The target is a Mor transcription activator family protein from Desulfobacteraceae.

Target sequence: MSQWDEIEIDDLEGDMIDIAETIGLSAAKKLLTVFGGESIYIPKPESVIRSLRDRKIYQEFKNDNYRQLAARYNLTTRQIRAIIKEQRSRNPKSGFHEQELF

Starting minibinder sequence: SLTKEERQEEAVELFEEMLERMKEVVSKAKSREEKEREIAKFAPILVAVLKNVFSPEKKEKFTEKLIEAIESLLKEN

Structure prediction before any mutation:
Amino acid sequence: MSQWDEIEIDDLEGDMIDIAETIGLSAAKKLLTVFGGESIYIPKPESVIRSLRDRKIYQEFKNDNYRQLAARYNLTTRQIRAIIKEQRSRNPKSGFHEQELF
Amino acid sequence: SLTKEERQEEAVELFEEMLERMKEVVSKAKSREEKEREIAKFAPILVAVLKNVFSPEKKEKFTEKLIEAIESLLKEN
């Protein structure tokens, strides 16, 4: 138990070295504690950024403000409509479907 | 082995620690491009925690925290 405190980056293997260099050794140890022995998928960065943007667009959508959102996010109104349609299928505001995150 | 509740608590601590480190690293970046590159290193890991560990309520709460943090970091350019 106390030997976790003495673990250095050089004691880690493979991808955990790169992860520890990014998030810090303390957080990397917590990641191992939470996920150790599990197989998890890490999404691509561009996919994550796009998903967060689209969720924010949906949160700001009100009163059919397609043009405002298009200008705000530098997208076409067609793109905004597509994003809103996609977000509704994942996160219906009426509550008849469970919310889906990512 | 952690109980389900202990796993949730540890995952919250992990998420918040990663979020604070992301803010620290990004605050030292000199350009918006550098800020985006650093955010891109953290965001997938933060999202993996959200998707794989958090209850629906925590997932919603911490997704909002993530979005707000990224917005704040990019606005300070």

Every structure described here, and every gain, loss or unchanged result, is computed rather than measured.

## Mutant 1

Problem: What happens with glutamate in place of Ala43 and asparagine in place of Glu71 in the binder? Ala43 grazes target Val48, while Glu71 forms a salt bridge with target Lys56 near target Glu60.

Solution: The mutant is predicted to bind more weakly, so the starting design remains the reference, the best so far. Glu43 reaches target Ser47, Val48 and Ile49, but Asn71 has no steady contact. Placing a charge among nonpolar residues or losing the Lys56 contact could be responsible.

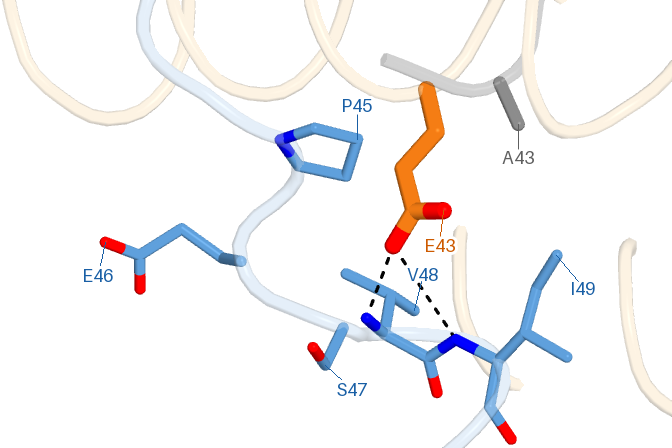
Glutamate in place of Ala43 near target Ser47, Val48 and Ile49, with the old side chain gray, the new one orange and target residues blue. The close-ups each come from a single predicted structure, whose polar contacts are dashed; the text follows the consensus of the predictions, so the two can differ.

## Mutant 2

Problem: What about glycine in place of Ala40 and aspartate in place of Glu71? Ala40 rests on target Pro45, and Glu71 pairs with target Lys56.

Solution: This is a predicted gain, and both mutations enter the reference. Gly40 only brushes the target, and Asp71 touches Lys56 without the salt bridge. Binder Ile39 now meets target Ile49, so removing a methyl group may let helix 2 settle differently, though neither mutation is tested alone.

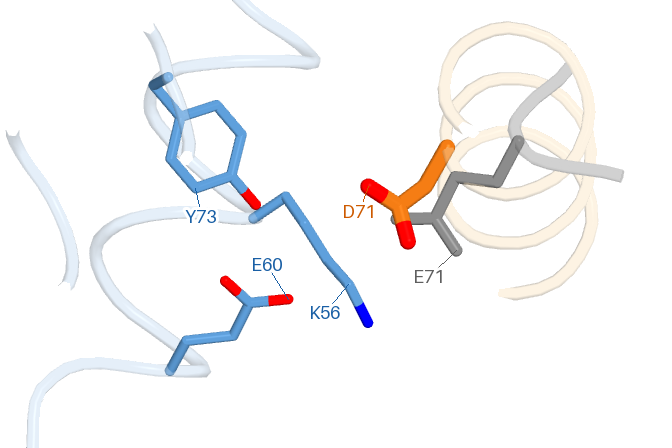
Aspartate in place of Glu71, with target Lys56, Glu60 and Tyr73.

## Mutant 3

Problem: How does helix 2 respond to leucine in place of Val47 and phenylalanine in place of Val49? These valines touch target Phe102 and Phe35, respectively.

Solution: The predicted loss is large, and the reference stays. No reliable binding arrangement emerges, so new contacts cannot be described. The larger side chains may crowd a close fit.

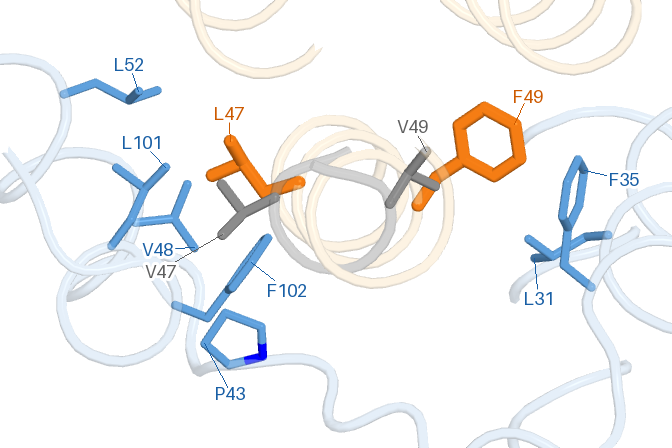
Leucine in place of Val47 and phenylalanine in place of Val49, with target Phe35 and Phe102.

## Mutant 4

Problem: What does glutamine in place of Glu64 do? This helix 3 glutamate forms a salt bridge with target Arg55 and a hydrogen bond with target Gln59.

Solution: It is predicted to improve binding and is carried forward. Gln64 keeps the hydrogen bond and gives up the salt bridge. A neutral polar group apparently suffices here, but the contacts do not explain why it does better.

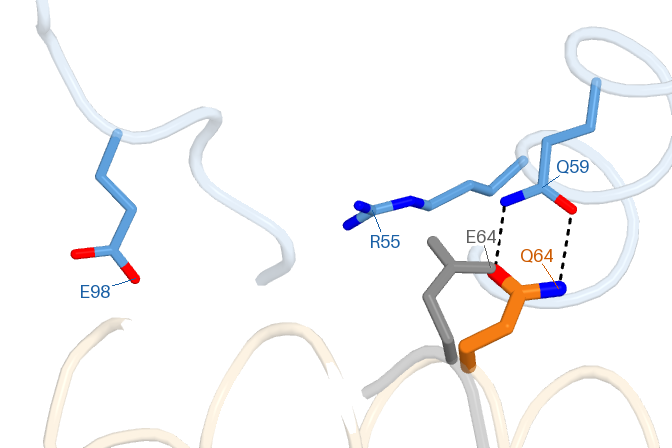
Glutamine in place of Glu64, with target Arg55 and Gln59.

## Mutant 5

Problem: What follows from serine in place of Pro44 and aspartate in place of Glu68? Pro44 lies against target Pro43, Pro45 and Val48, and Glu68 pairs with target Lys56.

Solution: The pair is predicted to be harmless, but offers no advantage and is not kept. Ser44 hydrogen-bonds to the backbone of target Pro43, perhaps offsetting the lost packing, and Asp68 preserves the salt bridge.

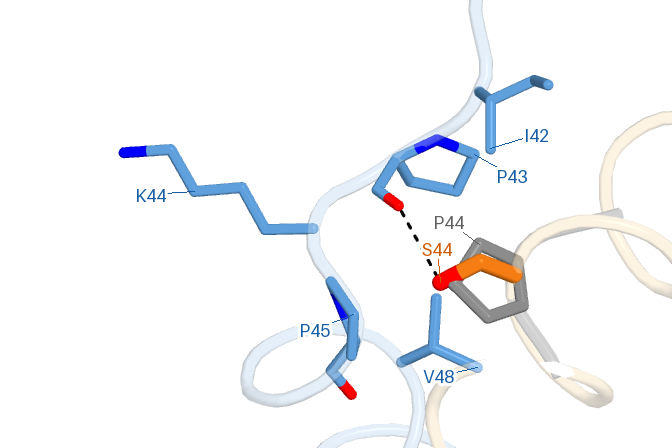
Serine in place of Pro44, with target Pro43, Pro45 and Val48.

## Mutant 6

Problem: How do phenylalanine in place of Glu10 and leucine in place of Asn52 fare? Glu10, in helix 1, lies along target Lys30, Thr33 and Val34, while Asn52 touches target Phe35.

Solution: The mutant comes out far behind in the prediction and is dropped. Phe10 keeps the same partners and Leu52 adds target Ile40, but binder Glu68 loses its salt bridge with target Lys56. The new nonpolar groups may fit poorly, though their effects cannot be separated.

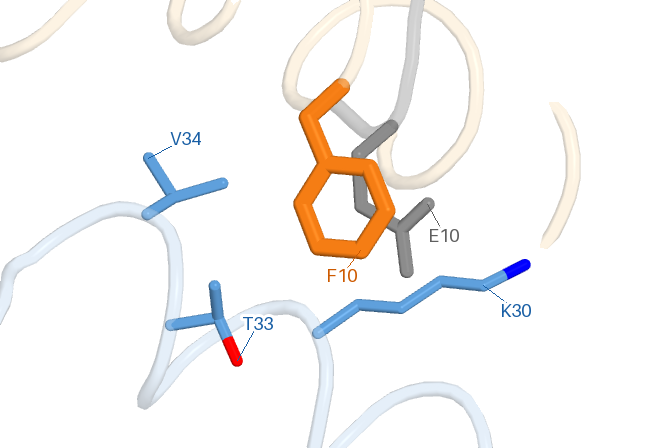
Phenylalanine in place of Glu10, with target Lys30, Thr33 and Val34.

## Mutant 7

Problem: What about glycine in place of Glu10, tyrosine in place of Phe42 and leucine in place of Val47? Glu10 touches target Lys30, Thr33 and Val34; Phe42 meets target Thr22 and Ile23; Val47 meets target Phe102.

Solution: Together they are predicted to be very harmful, and none is kept. Tyr42 hydrogen-bonds to the backbone of target Thr22 and Leu47 adds target Val48, but Gly10 retains only a faint contact with Val34. Glycine removes packing surface and may also destabilize helix 1.

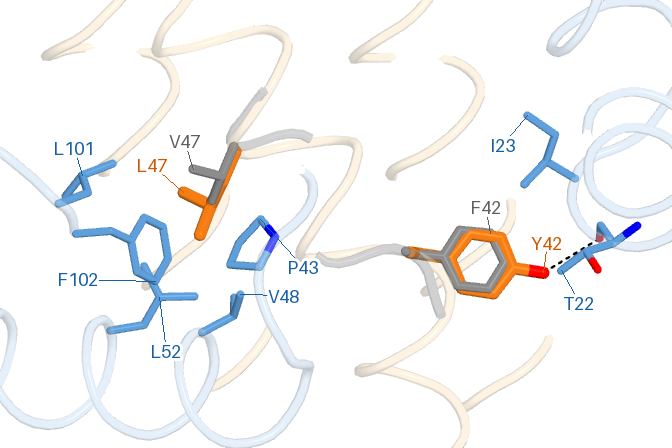
Leucine in place of Val47 and tyrosine in place of Phe42, with target Thr22, Ile23, Val48 and Phe102.

## Mutant 8

Problem: What comes of methionine in place of Ala48, arginine in place of Lys51 and tyrosine in place of Val53? Ala48 skims target Phe35 and Ile40 through Ile42; Lys51 touches target Phe102 and bonds to its backbone; Val53 contacts target Val34 and Phe35.

Solution: Predicted binding is much weaker, so the reference holds. Met48 presses against target Phe35 and Ile40, and Tyr53 hydrogen-bonds to target Val34 and Glu38. However, Arg51 lacks the backbone bond, and binder Glu10 and Ala11 lose target Val34. The added bulk may displace helix 1.

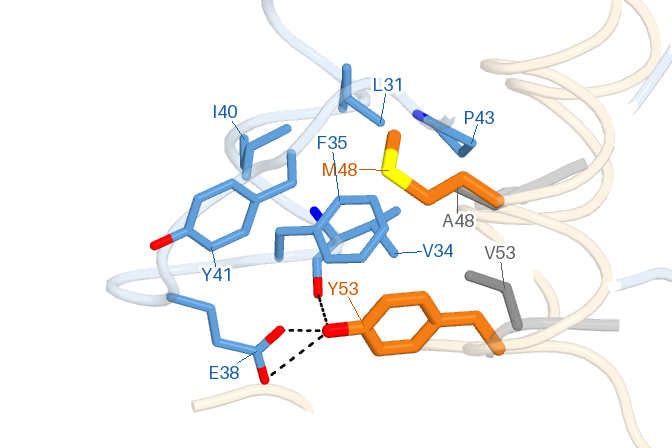
Methionine in place of Ala48 and tyrosine in place of Val53, with target Val34, Phe35, Glu38 and Ile40.

## Mutant 9

Problem: How does helix 1 take lysine in place of Glu10, glutamine in place of Glu17 and leucine in place of Met18? Glu10 touches target Lys30, Thr33 and Val34; Glu17 bonds to target Ser26, Ala27 and Lys30; Met18 contacts target Ile23.

Solution: The set is predicted to impair binding and is discarded. Leu18 keeps its contact, but Lys10 hardly reaches the target. Gln17 loses the bonds to Ser26 and Ala27 and trades the Lys30 salt bridge for a hydrogen bond. A more positive binder surface probably suits that lysine poorly.

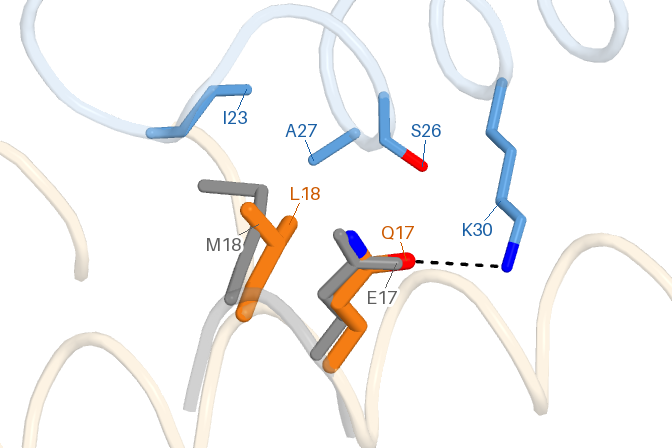
Glutamine in place of Glu17 and leucine in place of Met18, with target Ile23, Ser26, Ala27 and Lys30.

## Mutant 10

Problem: What happens with tyrosine in place of Glu10, glutamine in place of Glu13 and threonine in place of Ile45? Both glutamates touch target Lys30, Glu10 also meets target Thr33 and Val34, and Ile45 contacts target Leu31.

Solution: A predicted loss leaves the reference unchanged. Gln13 stays on Lys30, but Tyr10 keeps only Thr33 and Thr45 scarcely reaches Leu31. Reduced nonpolar packing is a plausible cause.

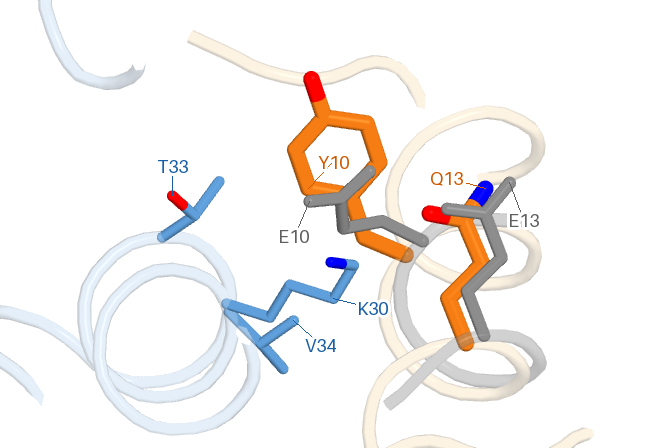
Tyrosine in place of Glu10 and glutamine in place of Glu13, with target Lys30, Thr33 and Val34.

## Mutant 11

Problem: What does glutamine in place of Arg7 do? The arginine hydrogen-bonds to the backbone of target Val34 and forms a salt bridge with target Glu38.

Solution: This mutant is predicted to bind more weakly, so arginine stays. Gln7 keeps the backbone bond but has no charge to pair with Glu38, suggesting that this salt bridge matters.

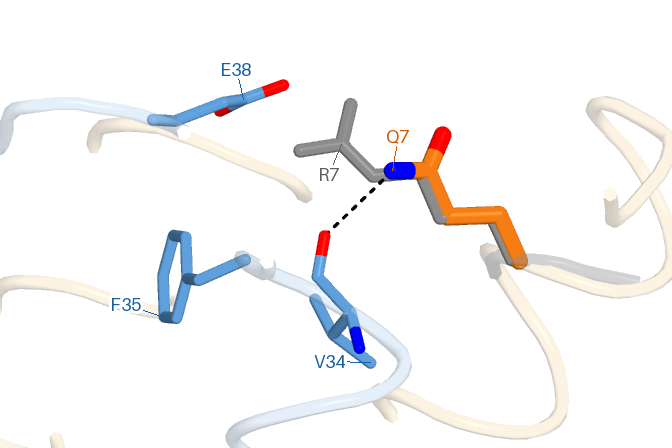
Glutamine in place of Arg7, with target Val34 and Glu38.

## Mutant 12

Problem: How do leucine in place of Glu10, glutamate in place of Lys51 and valine in place of Ile70 fare? Glu10 touches target Lys30, Thr33 and Val34; Lys51 touches and bonds to target Phe102; Ile70 grazes target Leu52.

Solution: The mutant comes out ahead in the prediction and becomes the reference. Leu10 keeps the same partners, Glu51 touches Phe102 without the hydrogen bond, and Val70 settles against Leu52. Binder Glu13 gains a salt bridge with target Lys30. Leucine may fit its largely nonpolar patch well, but the credit belongs to the set.

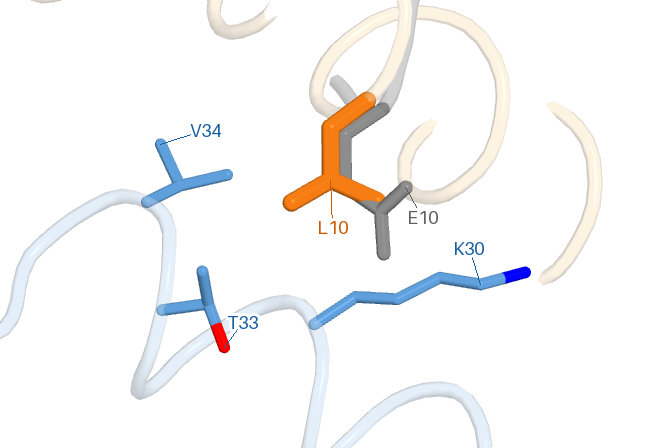
Leucine in place of Glu10, with target Lys30, Thr33 and Val34.

## Mutant 13

Problem: What about alanine in place of Val26, serine in place of Pro44 and aspartate in place of Glu68? Val26 has no lasting target contact, Pro44 touches target Pro43 and Pro45, and Glu68 pairs with target Lys56.

Solution: Predicted binding is about the same, and the reference stands. Ala26 stays off the interface and Asp68 keeps the salt bridge. Ser44 again bonds to the backbone of target Pro43, possibly balancing lost contacts.

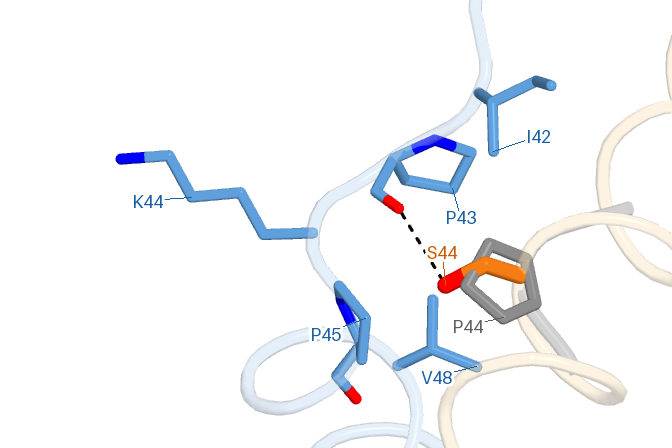
Serine in place of Pro44, with target Pro43 and Pro45.

## Mutant 14

Problem: What follows from alanine in place of Glu5 and serine in place of Pro44? Glu5 has no steady target partner, while Pro44 touches target Pro43 and Pro45.

Solution: The predicted effect is neutral, and neither is adopted. Ala5 makes no stable contact, and Ser44 repeats its backbone bond. Position 44 appears to accept either proline's packing or serine's hydrogen bond.

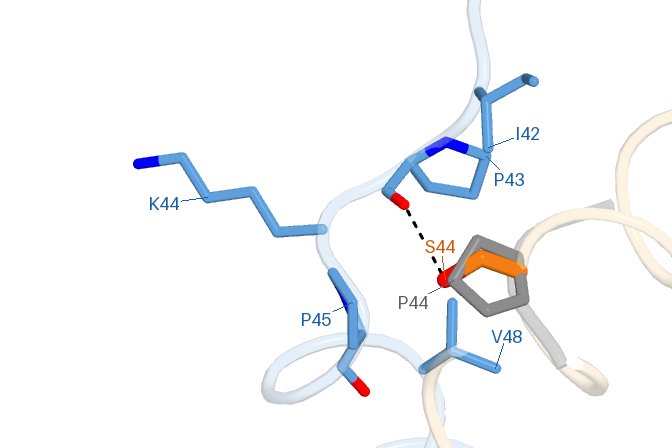
Serine in place of Pro44, beside target Pro43, Lys44 and Pro45.

## Mutant 15

Problem: What comes of methionine in place of Leu10, isoleucine in place of Gln64 and lysine in place of Glu68? Leu10 touches target Lys30, Thr33 and Val34; Gln64 bonds to target Gln59; Glu68 pairs with target Lys56.

Solution: The mutations are predicted to impair binding greatly and are dropped. Met10 keeps the same partners, but Ile64 cannot make the hydrogen bond and Lys68 loses contact. These helix 3 losses may be responsible, even though binder Asp71 picks up a salt bridge with Lys56.

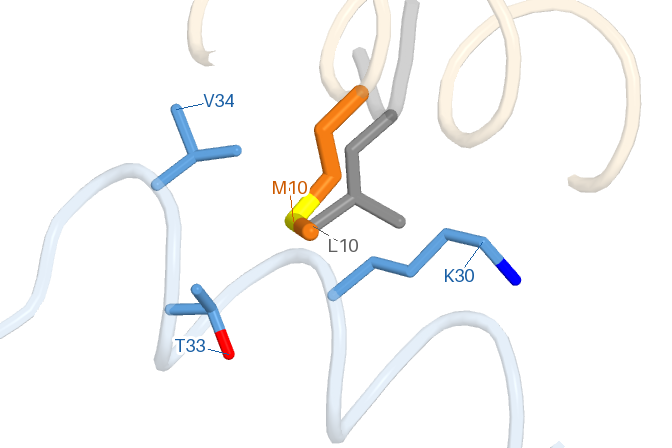
Methionine in place of Leu10, with target Lys30, Thr33 and Val34.

## Mutant 16

Problem: What does phenylalanine in place of Ala48 do? This helix 2 alanine lightly contacts target Phe35, Ile40, Tyr41 and Ile42.

Solution: It brings a large predicted loss, so alanine stays. The ring engages those same residues more fully, but binder Lys41, Ile45 and Val47 lose target Thr22, Leu31 and Pro43, respectively. As may also happen with methionine, a bulky group here probably pushes the binder out of position.

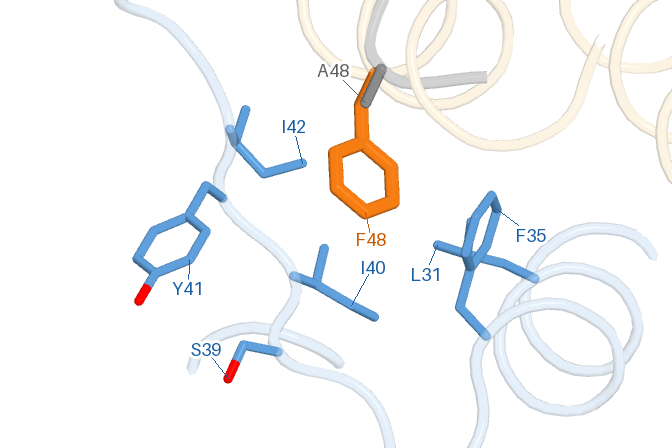
Phenylalanine in place of Ala48, with target Phe35, Ile40, Tyr41 and Ile42.

## Mutant 17

Problem: How do leucine in place of Glu13, isoleucine in place of Leu66 and asparagine in place of Val70 fare? Glu13 pairs with target Lys30, and the other two rest on target Leu52.

Solution: The mutant comes out behind in the prediction and is set aside. Each new residue touches the same partner, but Leu13 cannot form the salt bridge. That loss, or a polar amide against Leu52, could account for the result.

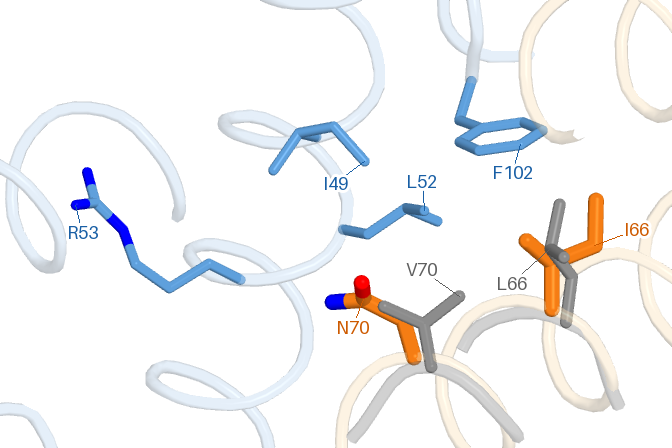
Asparagine in place of Val70 and isoleucine in place of Leu66, with target Ile49 and Leu52.

## Mutant 18

Problem: What happens with tryptophan in place of Leu14, tryptophan in place of Glu51 and alanine in place of Ile67? Leu14 contacts target Ala27, Lys30 and Leu31; Glu51 meets target Phe102; Ile67 lies against target Arg55 and Lys56.

Solution: The combination is predicted to be harmful and is not kept. Trp14 adds target Ile23, Trp51 adds target Tyr41 and Pro43, and Ala67 touches target Leu52 and Lys56. Meanwhile, binder Glu13 loses its salt bridge to target Lys30, and binder Glu17 its hydrogen bond to target Ser26. The large ring at position 14 may disturb these neighbors.

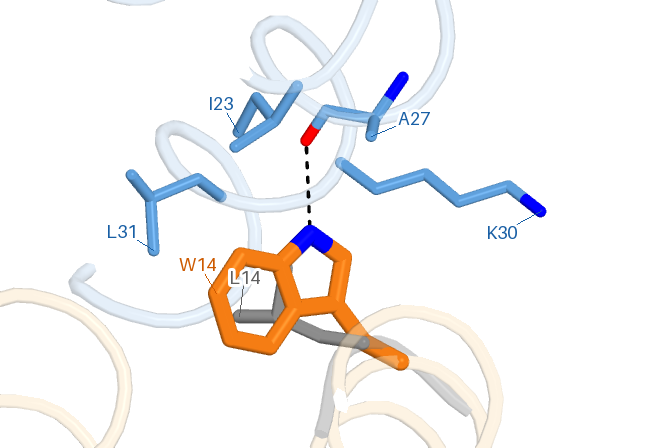
Tryptophan in place of Leu14, with target Ile23, Ala27, Lys30 and Leu31.

## The resulting design

Mutant 12 is the best overall, far ahead of the start in the prediction. It carries leucine in place of Glu10, glycine in place of Ala40, glutamate in place of Lys51, glutamine in place of Glu64, valine in place of Ile70 and aspartate in place of Glu71.

Final sequence: SLTKEERQELAVELFEEMLERMKEVVSKAKSREEKEREIGKFAPILVAVLENVFSPEKKEKFTQKLIEAVDSLLKEN

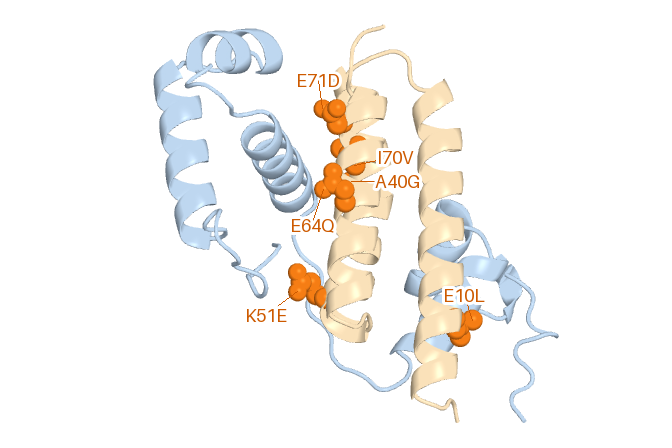
The final complex, with the target pale blue, the binder pale orange and side chains that differ from the start as orange spheres.

## What this target wants

On binder helix 1, the predictions favor Arg7 opposite target Glu38, and acidic Glu13 and Glu17 around target Lys30. Leucines at binder positions 10 and 14 cover the target surface from Ala27 to Val34.

On helix 2, they favor a small Ala48 and compact valines at 47, 49 and 53, facing target Phe102, Phe35 and Val34. Binder Phe42 and Ile45 supply nonpolar contacts with target Ile23 and Leu31, while position 44 accepts proline or serine.

On helix 3, they favor neutral, polar Gln64 beside target Gln59, nonpolar residues at 66 and 70 against target Leu52, and either acidic residue at 68 for target Lys56.

Only binder positions 7, 48 and 64 are tested alone, so the other preferences are less certain. The predictions argue against adding bulk around target Phe35 or positive charge near target Lys30 and Lys56. They also caution against enlarging a side chain just to add contacts, since its neighbors may lose theirs.